User: The target is a DUF2442 domain-containing protein from Alphaproteobacteria: MIKLIRIEVCGPRALALYFSDGSHGEWSAEQILAHDTVLTRPLEREAYFRRAFIEAGALAWPNGLDFSARSLHEELARANKLKSAHAA
The starting binder is a nanobody (VHH): QLQLVESGGGLVQAGGSMRLSCAASGTSGILSTGWHRQAPGKQRELVAKIEGREPSYDDSVKGRFTISRDNTKNTVYLQMNSLKVEDTAVYYCAAQRLSNPDKWYWGQGTQVTVSS

Predicted starting complex, target first:
């Protein structure tokens, strides 16, 4: 069961995501902002975007927008953007 | 790929209560989850939906039905109280994804029958 363990804001529309399996990658909100919806519109403001948090191992924003860790992990893997933790 | 599985339907007397459940799997960025119903000979109609934390209801069920979401179980519930014979229908869980909000994902449907 994969979970998010840490997130870091690394750009106006980008987060560094760290997963319970030791993998990590940079996730961009650009694709979800391509569609104007009531849940994603606030993310256009950097101050609101930075209010991302982890809720029950998932990525969340205060208005209830959320993404499962598994879905984010799969998205990054498909985009070849997922990096493994290094033992050394 | 988003999959929706309903449960909780069946037969109930008028005035009674029933709770429907919709479990989602393979989720990725959900805009809305909700319930639609289709009575015999009628068009499918939206009953209730939840977008983020915001529920909304068809006027015919306001005050009687409550939609809620349990993010820890990735499940949406429809609590149906004060049921009427007119509520008899097949109830479908439906969801929209943020990445393609024009596409609807549907469950298989569950029969709710309200007897007088």
What is the site like?

Model: It spans target Ile32, Thr40 and Ser71 in helices, Trp61 and Gly64 through Phe67 in strands, and His35, Thr37 through Leu39, Pro62, Asn63 and Ser68 in loops. All structures and outcomes here are computed, and no affinity is measured. Numbering runs sequentially along each chain, with no antibody scheme. Each round compares an edited nanobody with the incumbent, the best design so far.

User: What does Leu31→Val do in CDR1?

Model: The starting nanobody cannot be placed reliably on the target, so Leu31 has no known partners. The edit ranks worse. Valine is shorter and branches closer to the backbone, but its placement is also uncertain, so no contact explains the result.

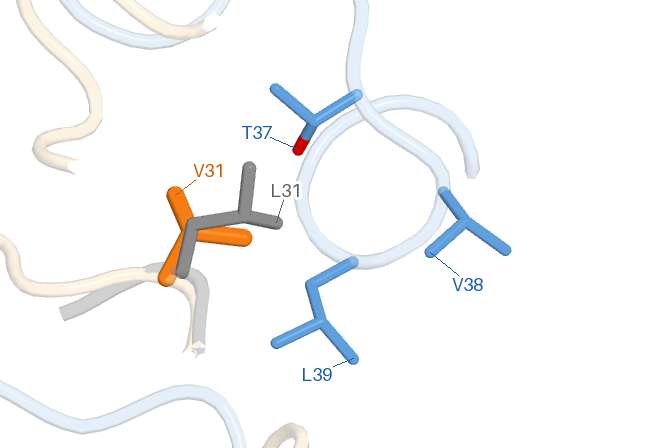
Binder Leu31→Val, with the old side chain in gray, the new one in orange, and target Thr37, Val38 and Leu39 in blue. In every panel, a dashed line is a polar contact in that particular model; the description keeps to bonds found in a majority of the models.

User: And Gly52→Thr in CDR2?

Model: Gly52 has no assignable contacts, and predicted affinity is lower with threonine. The complex stays unresolved. Glycine allows backbone angles that other residues resist, which this loop may need.

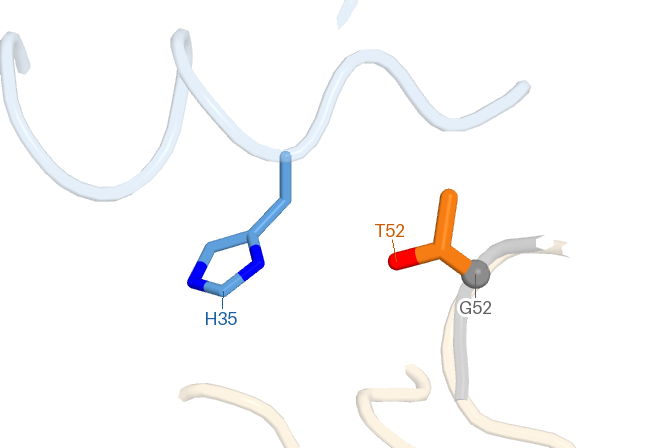
Binder Gly52→Thr with target His35, the old binder overlaid on the new pose.

User: What about its neighbor, Arg53→Ser?

Model: What Arg53 touches at this stage is unknown. The edit is expected to reduce affinity and yields no dependable pose. Losing a long, charged hydrogen-bond donor is one possible cause.

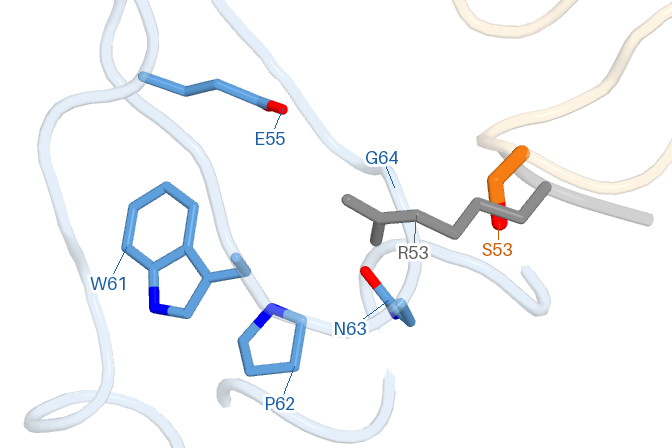
Binder Arg53→Ser with target Glu55, Trp61, Pro62, Asn63 and Gly64.

User: How does Leu31→Ile fare?

Model: Against the starting leucine, whose contacts are undefined, isoleucine ranks worse. Its own contacts are unclear too. The two are alike in size and hydrophobicity, which suggests that shape matters here.

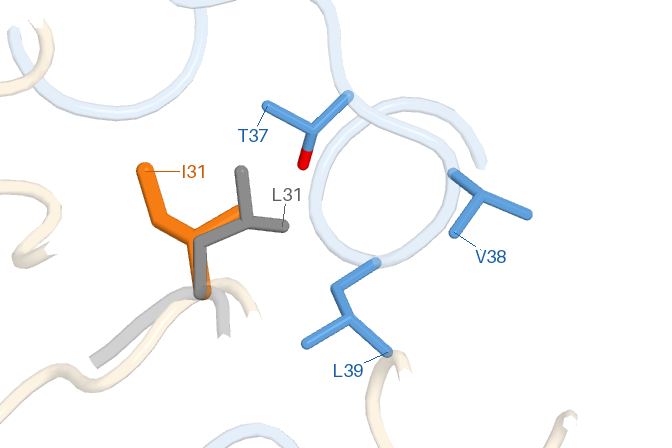
Binder Leu31→Ile with target Thr37, Val38 and Leu39.

User: And an aromatic ring there, Leu31→Tyr?

Model: The comparison is with the same unplaced leucine, and predicted binding is reduced. No trustworthy interface appears. With valine, isoleucine and tyrosine all trailing, the position seems to prefer leucine's particular length and branching.

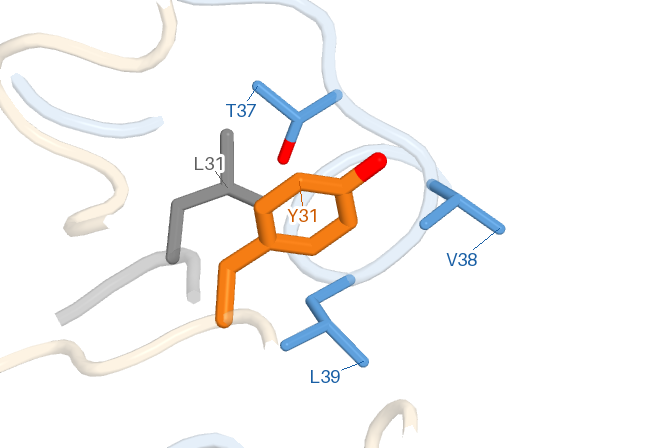
Binder Leu31→Tyr with target Thr37, Val38 and Leu39.

User: What happens with Gly52→Asn?

Model: Glycine's surroundings are still undetermined. Predicted affinity is lower, and the variant finds no clear orientation. Asparagine can often replace glycine in turns, so the difficulty may be room for a side chain.

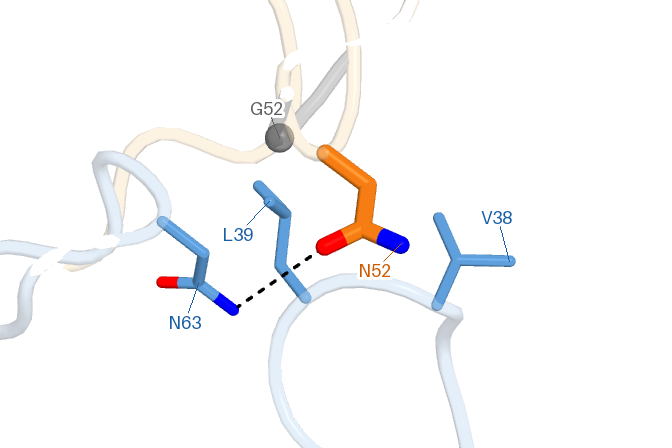
Binder Gly52→Asn with target Val38, Leu39 and Asn63, the old binder overlaid on the new pose.

User: And Gly52→Ile?

Model: Again there are no glycine contacts to compare. This round ranks worse, with the docking still in doubt. Polar and hydrophobic replacements both fall behind, consistent with a need for glycine's small size or flexibility.

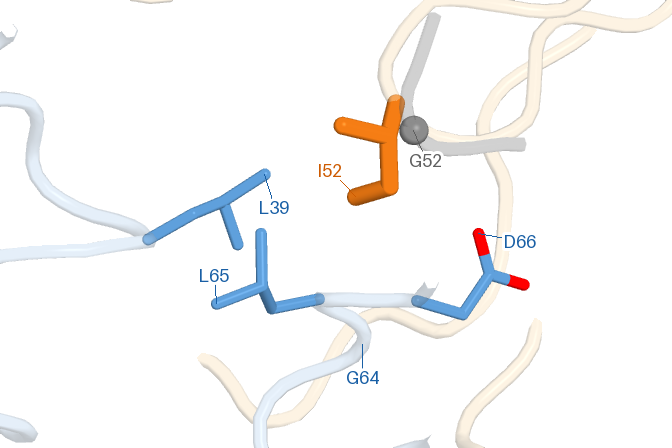
Binder Gly52→Ile with target Leu39, Gly64, Leu65 and Asp66, the old binder overlaid on the new pose.

User: In CDR3, what does Pro101→Leu do?

Model: Pro101 has no established partner in the starting design. Leucine is expected to reduce affinity and cannot be located with confidence either. Proline's ring restricts the backbone, so removing it may loosen the loop.

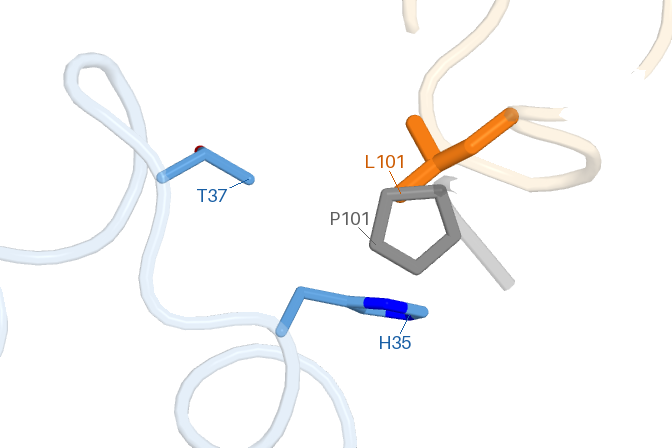
Binder Pro101→Leu with target His35 and Thr37.

User: How about Ser28→Leu in CDR1?

Model: The serine's contacts cannot be read from the starting model. Predicted binding is reduced, and the arrangement remains ambiguous. Trading a small hydroxyl-bearing side chain for a larger hydrocarbon could cost hydrogen bonding or cause crowding.

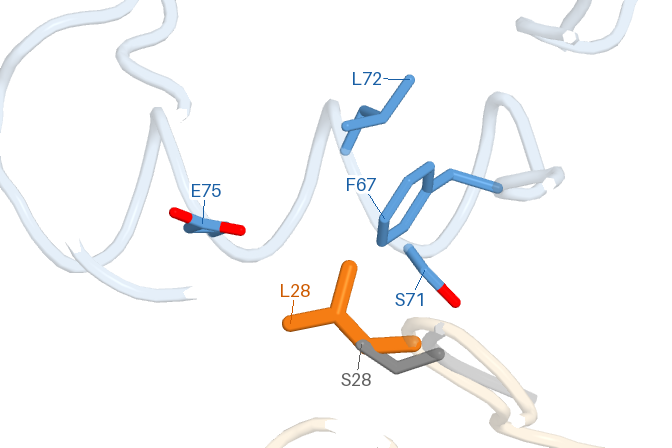
Binder Ser28→Leu with target Phe67, Ser71, Leu72 and Glu75.

User: What comes of Gln96→Glu in CDR3?

Model: No target contact is known for Gln96. Glutamate ranks worse. It keeps nearly the same shape while adding a negative charge, but without a reliable complex the cause stays open.

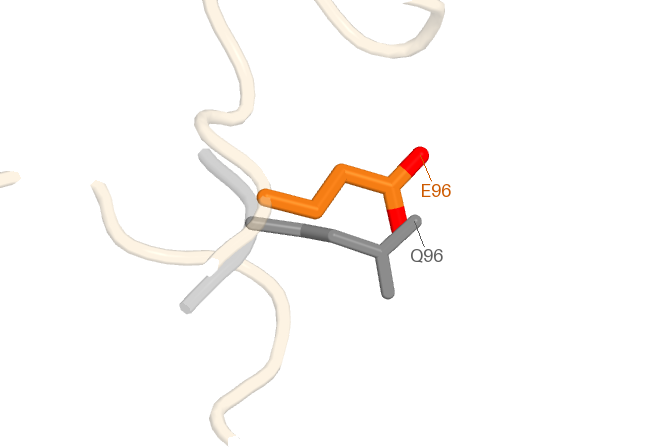
Binder Gln96→Glu, with no target residue near enough to draw.

User: And Pro101→Asn?

Model: Proline's partners remain unassigned, and predicted affinity is lower with asparagine. No firm pose emerges. Since leucine also trails, the likely common factor is loss of proline's ring.

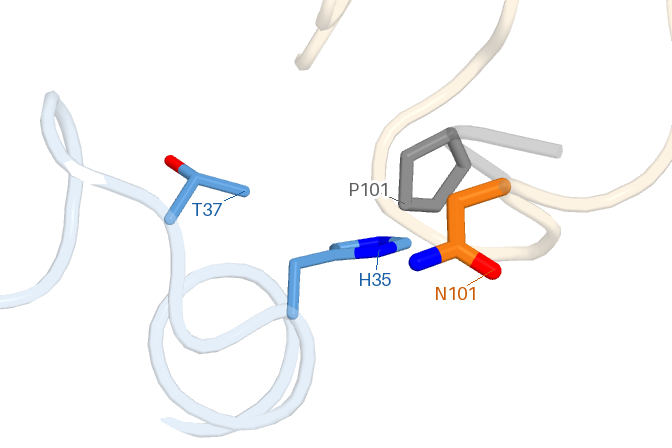
Binder Pro101→Asn with target His35 and Thr37.

User: What does Leu98→Asp do in CDR3?

Model: Leu98 cannot be matched to target residues at this point. Predicted binding is reduced, so the starting design is still the incumbent. Aspartate's position is uncertain, though its charge would be costly to bury if this residue faces a hydrophobic surface.

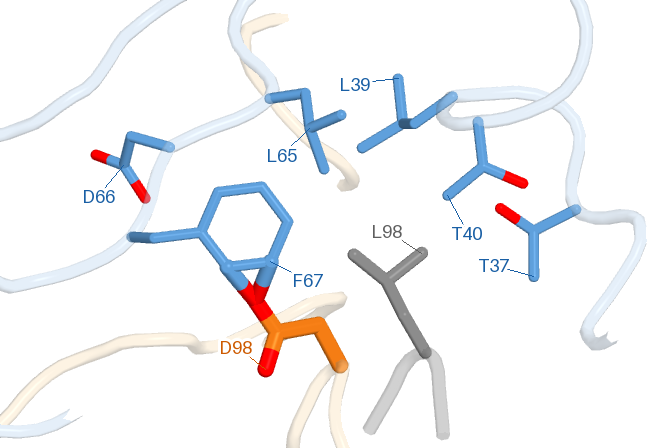
Binder Leu98→Asp with target Thr37, Leu39, Thr40, Leu65, Asp66 and Phe67.

User: And Ser99→Trp beside it?

Model: Ser99 likewise has no defined contacts. The edit ranks better, and this variant becomes the incumbent. An interface can now be described, with binder Trp99 resting against target His35. The broad indole ring probably supplies packing surface that serine lacks, helping to seat CDR3.

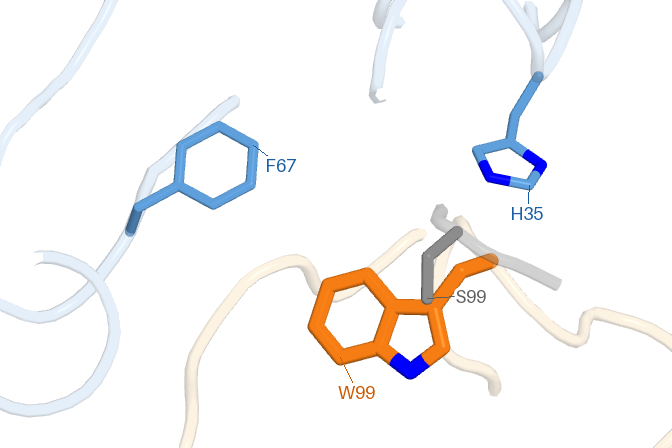
Binder Ser99→Trp with target His35 and Phe67.

User: With Trp99 carried forward, what does Glu51→Arg do in CDR2?

Model: In the incumbent, Glu51 lies against target Val38. Predicted affinity is far lower with arginine, so the edit is dropped. The nanobody no longer has a credible pose. Extra length or reversed charge may upset the fit beside target Val38, but this round cannot separate the two, and glutamate shows no salt bridge that would explain the loss.

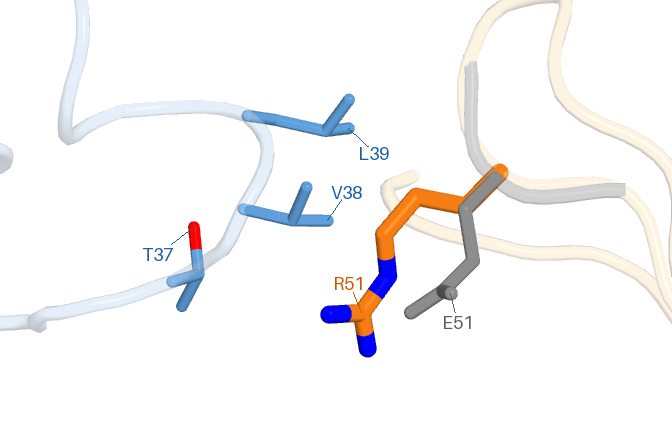
Binder Glu51→Arg with target Thr37, Val38 and Leu39, the variant overlaid on the earlier design's pose.

User: What about Leu98→Val?

Model: The incumbent's Leu98 sits among target Thr37, Leu39, Thr40, Leu65 and Phe67. The edit is expected to enhance affinity greatly, and the new incumbent carries both Val98 and Trp99. Valine keeps target Thr40, Leu65 and Phe67, gives up Thr37 and Leu39, and reaches Ile32.

Other contacts shift as well. Binder Trp99 trades its packing against target His35 for Phe67, while binder Pro101 now meets target His35 and Thr37. Binder Ser28 stops packing against target Ser68, and a backbone-to-backbone hydrogen bond between binder Arg53 and target Asn63 disappears. A plausible reading is that the smaller side chain lets CDR3 settle more snugly while staying hydrophobic, as aspartate does not.

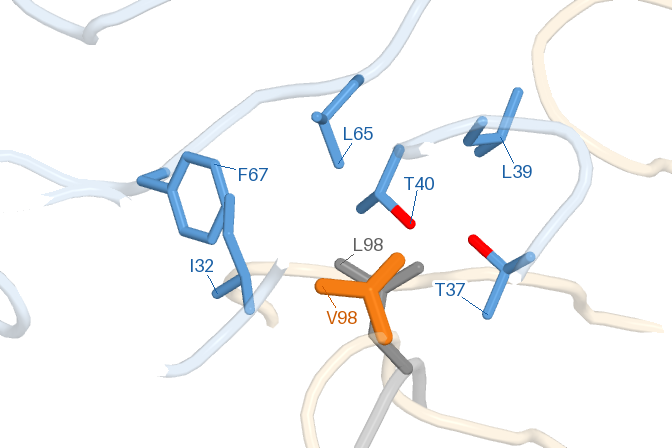
Binder Leu98→Val with target Ile32, Thr37, Leu39, Thr40, Leu65 and Phe67.

User: And Ser28→Val in CDR1?

Model: Ser28 now forms hydrogen bonds with target Ser71 and the backbone of target Ser68. Valine ranks far worse, and the incumbent stands. The variant cannot be docked with any certainty. Valine has no hydroxyl to make those bonds, a likely cause that also fits the earlier result with leucine.

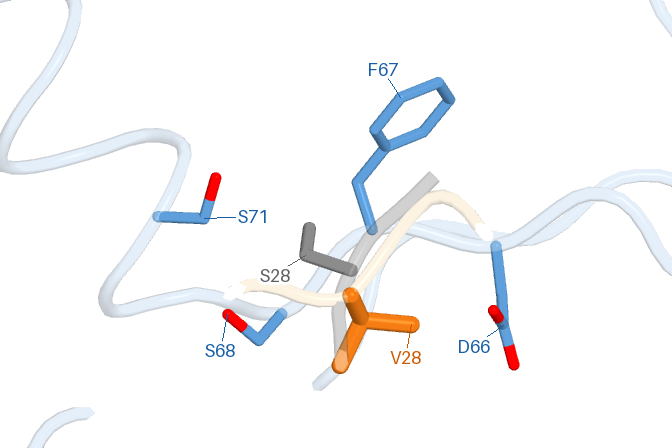
Binder Ser28→Val with target Asp66, Phe67, Ser68 and Ser71.

User: Which design is best overall?

Model: The one combining Ser99→Trp and Leu98→Val ranks far better than the start and has a confidently predicted interface. Its sequence is: QLQLVESGGGLVQAGGSMRLSCAASGTSGILSTGWHRQAPGKQRELVAKIEGREPSYDDSVKGRFTISRDNTKNTVYLQMNSLKVEDTAVYYCAAQRVWNPDKWYWGQGTQVTVSS

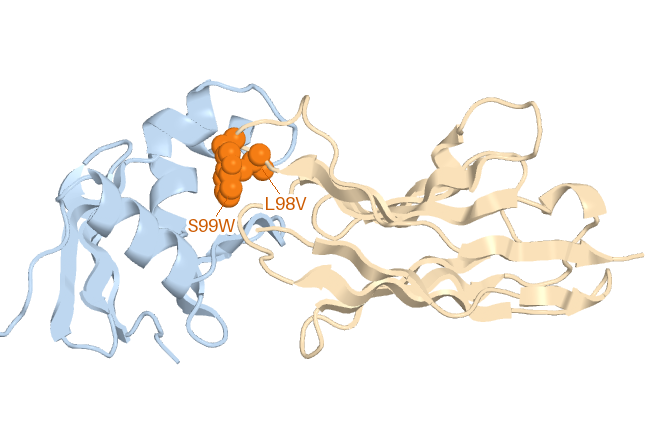
The whole complex, with the target in pale blue, the binder in pale orange, and the binder's Val98 and Trp99 side chains as orange spheres.

User: What does this target want from a binder?

Model: The predictions favor a closely fitted, hydrophobic stretch in CDR3. A compact Val98 fits against target Ile32, Thr40, Leu65 and Phe67. A large aromatic Trp99 covers target Ile32 and Phe67, and its backbone hydrogen-bonds to target His35. The ring of Pro101 leans on target His35 and Thr37.

In CDR1, they favor a small hydroxyl at Ser28 for hydrogen bonds to target Ser68 and Ser71, and leucine at position 31 against target Thr37 and Leu39. Binder Gly29, which no round varies, pairs backbone to backbone with target Asp66. In CDR2, Glu51 contacts target Val38, Gly52 probably provides clearance or flexibility, and the long Arg53 hydrogen-bonds to the backbone of target Pro62.

The largest predicted penalties come from valine at binder position 28 and arginine at 51. The predictions also disfavor leucine at 28, negative charge at 96 or 98, and every replacement tried for Leu31, Gly52, Arg53 and Pro101, though those comparisons involve uncertain poses and their structural reasons remain tentative.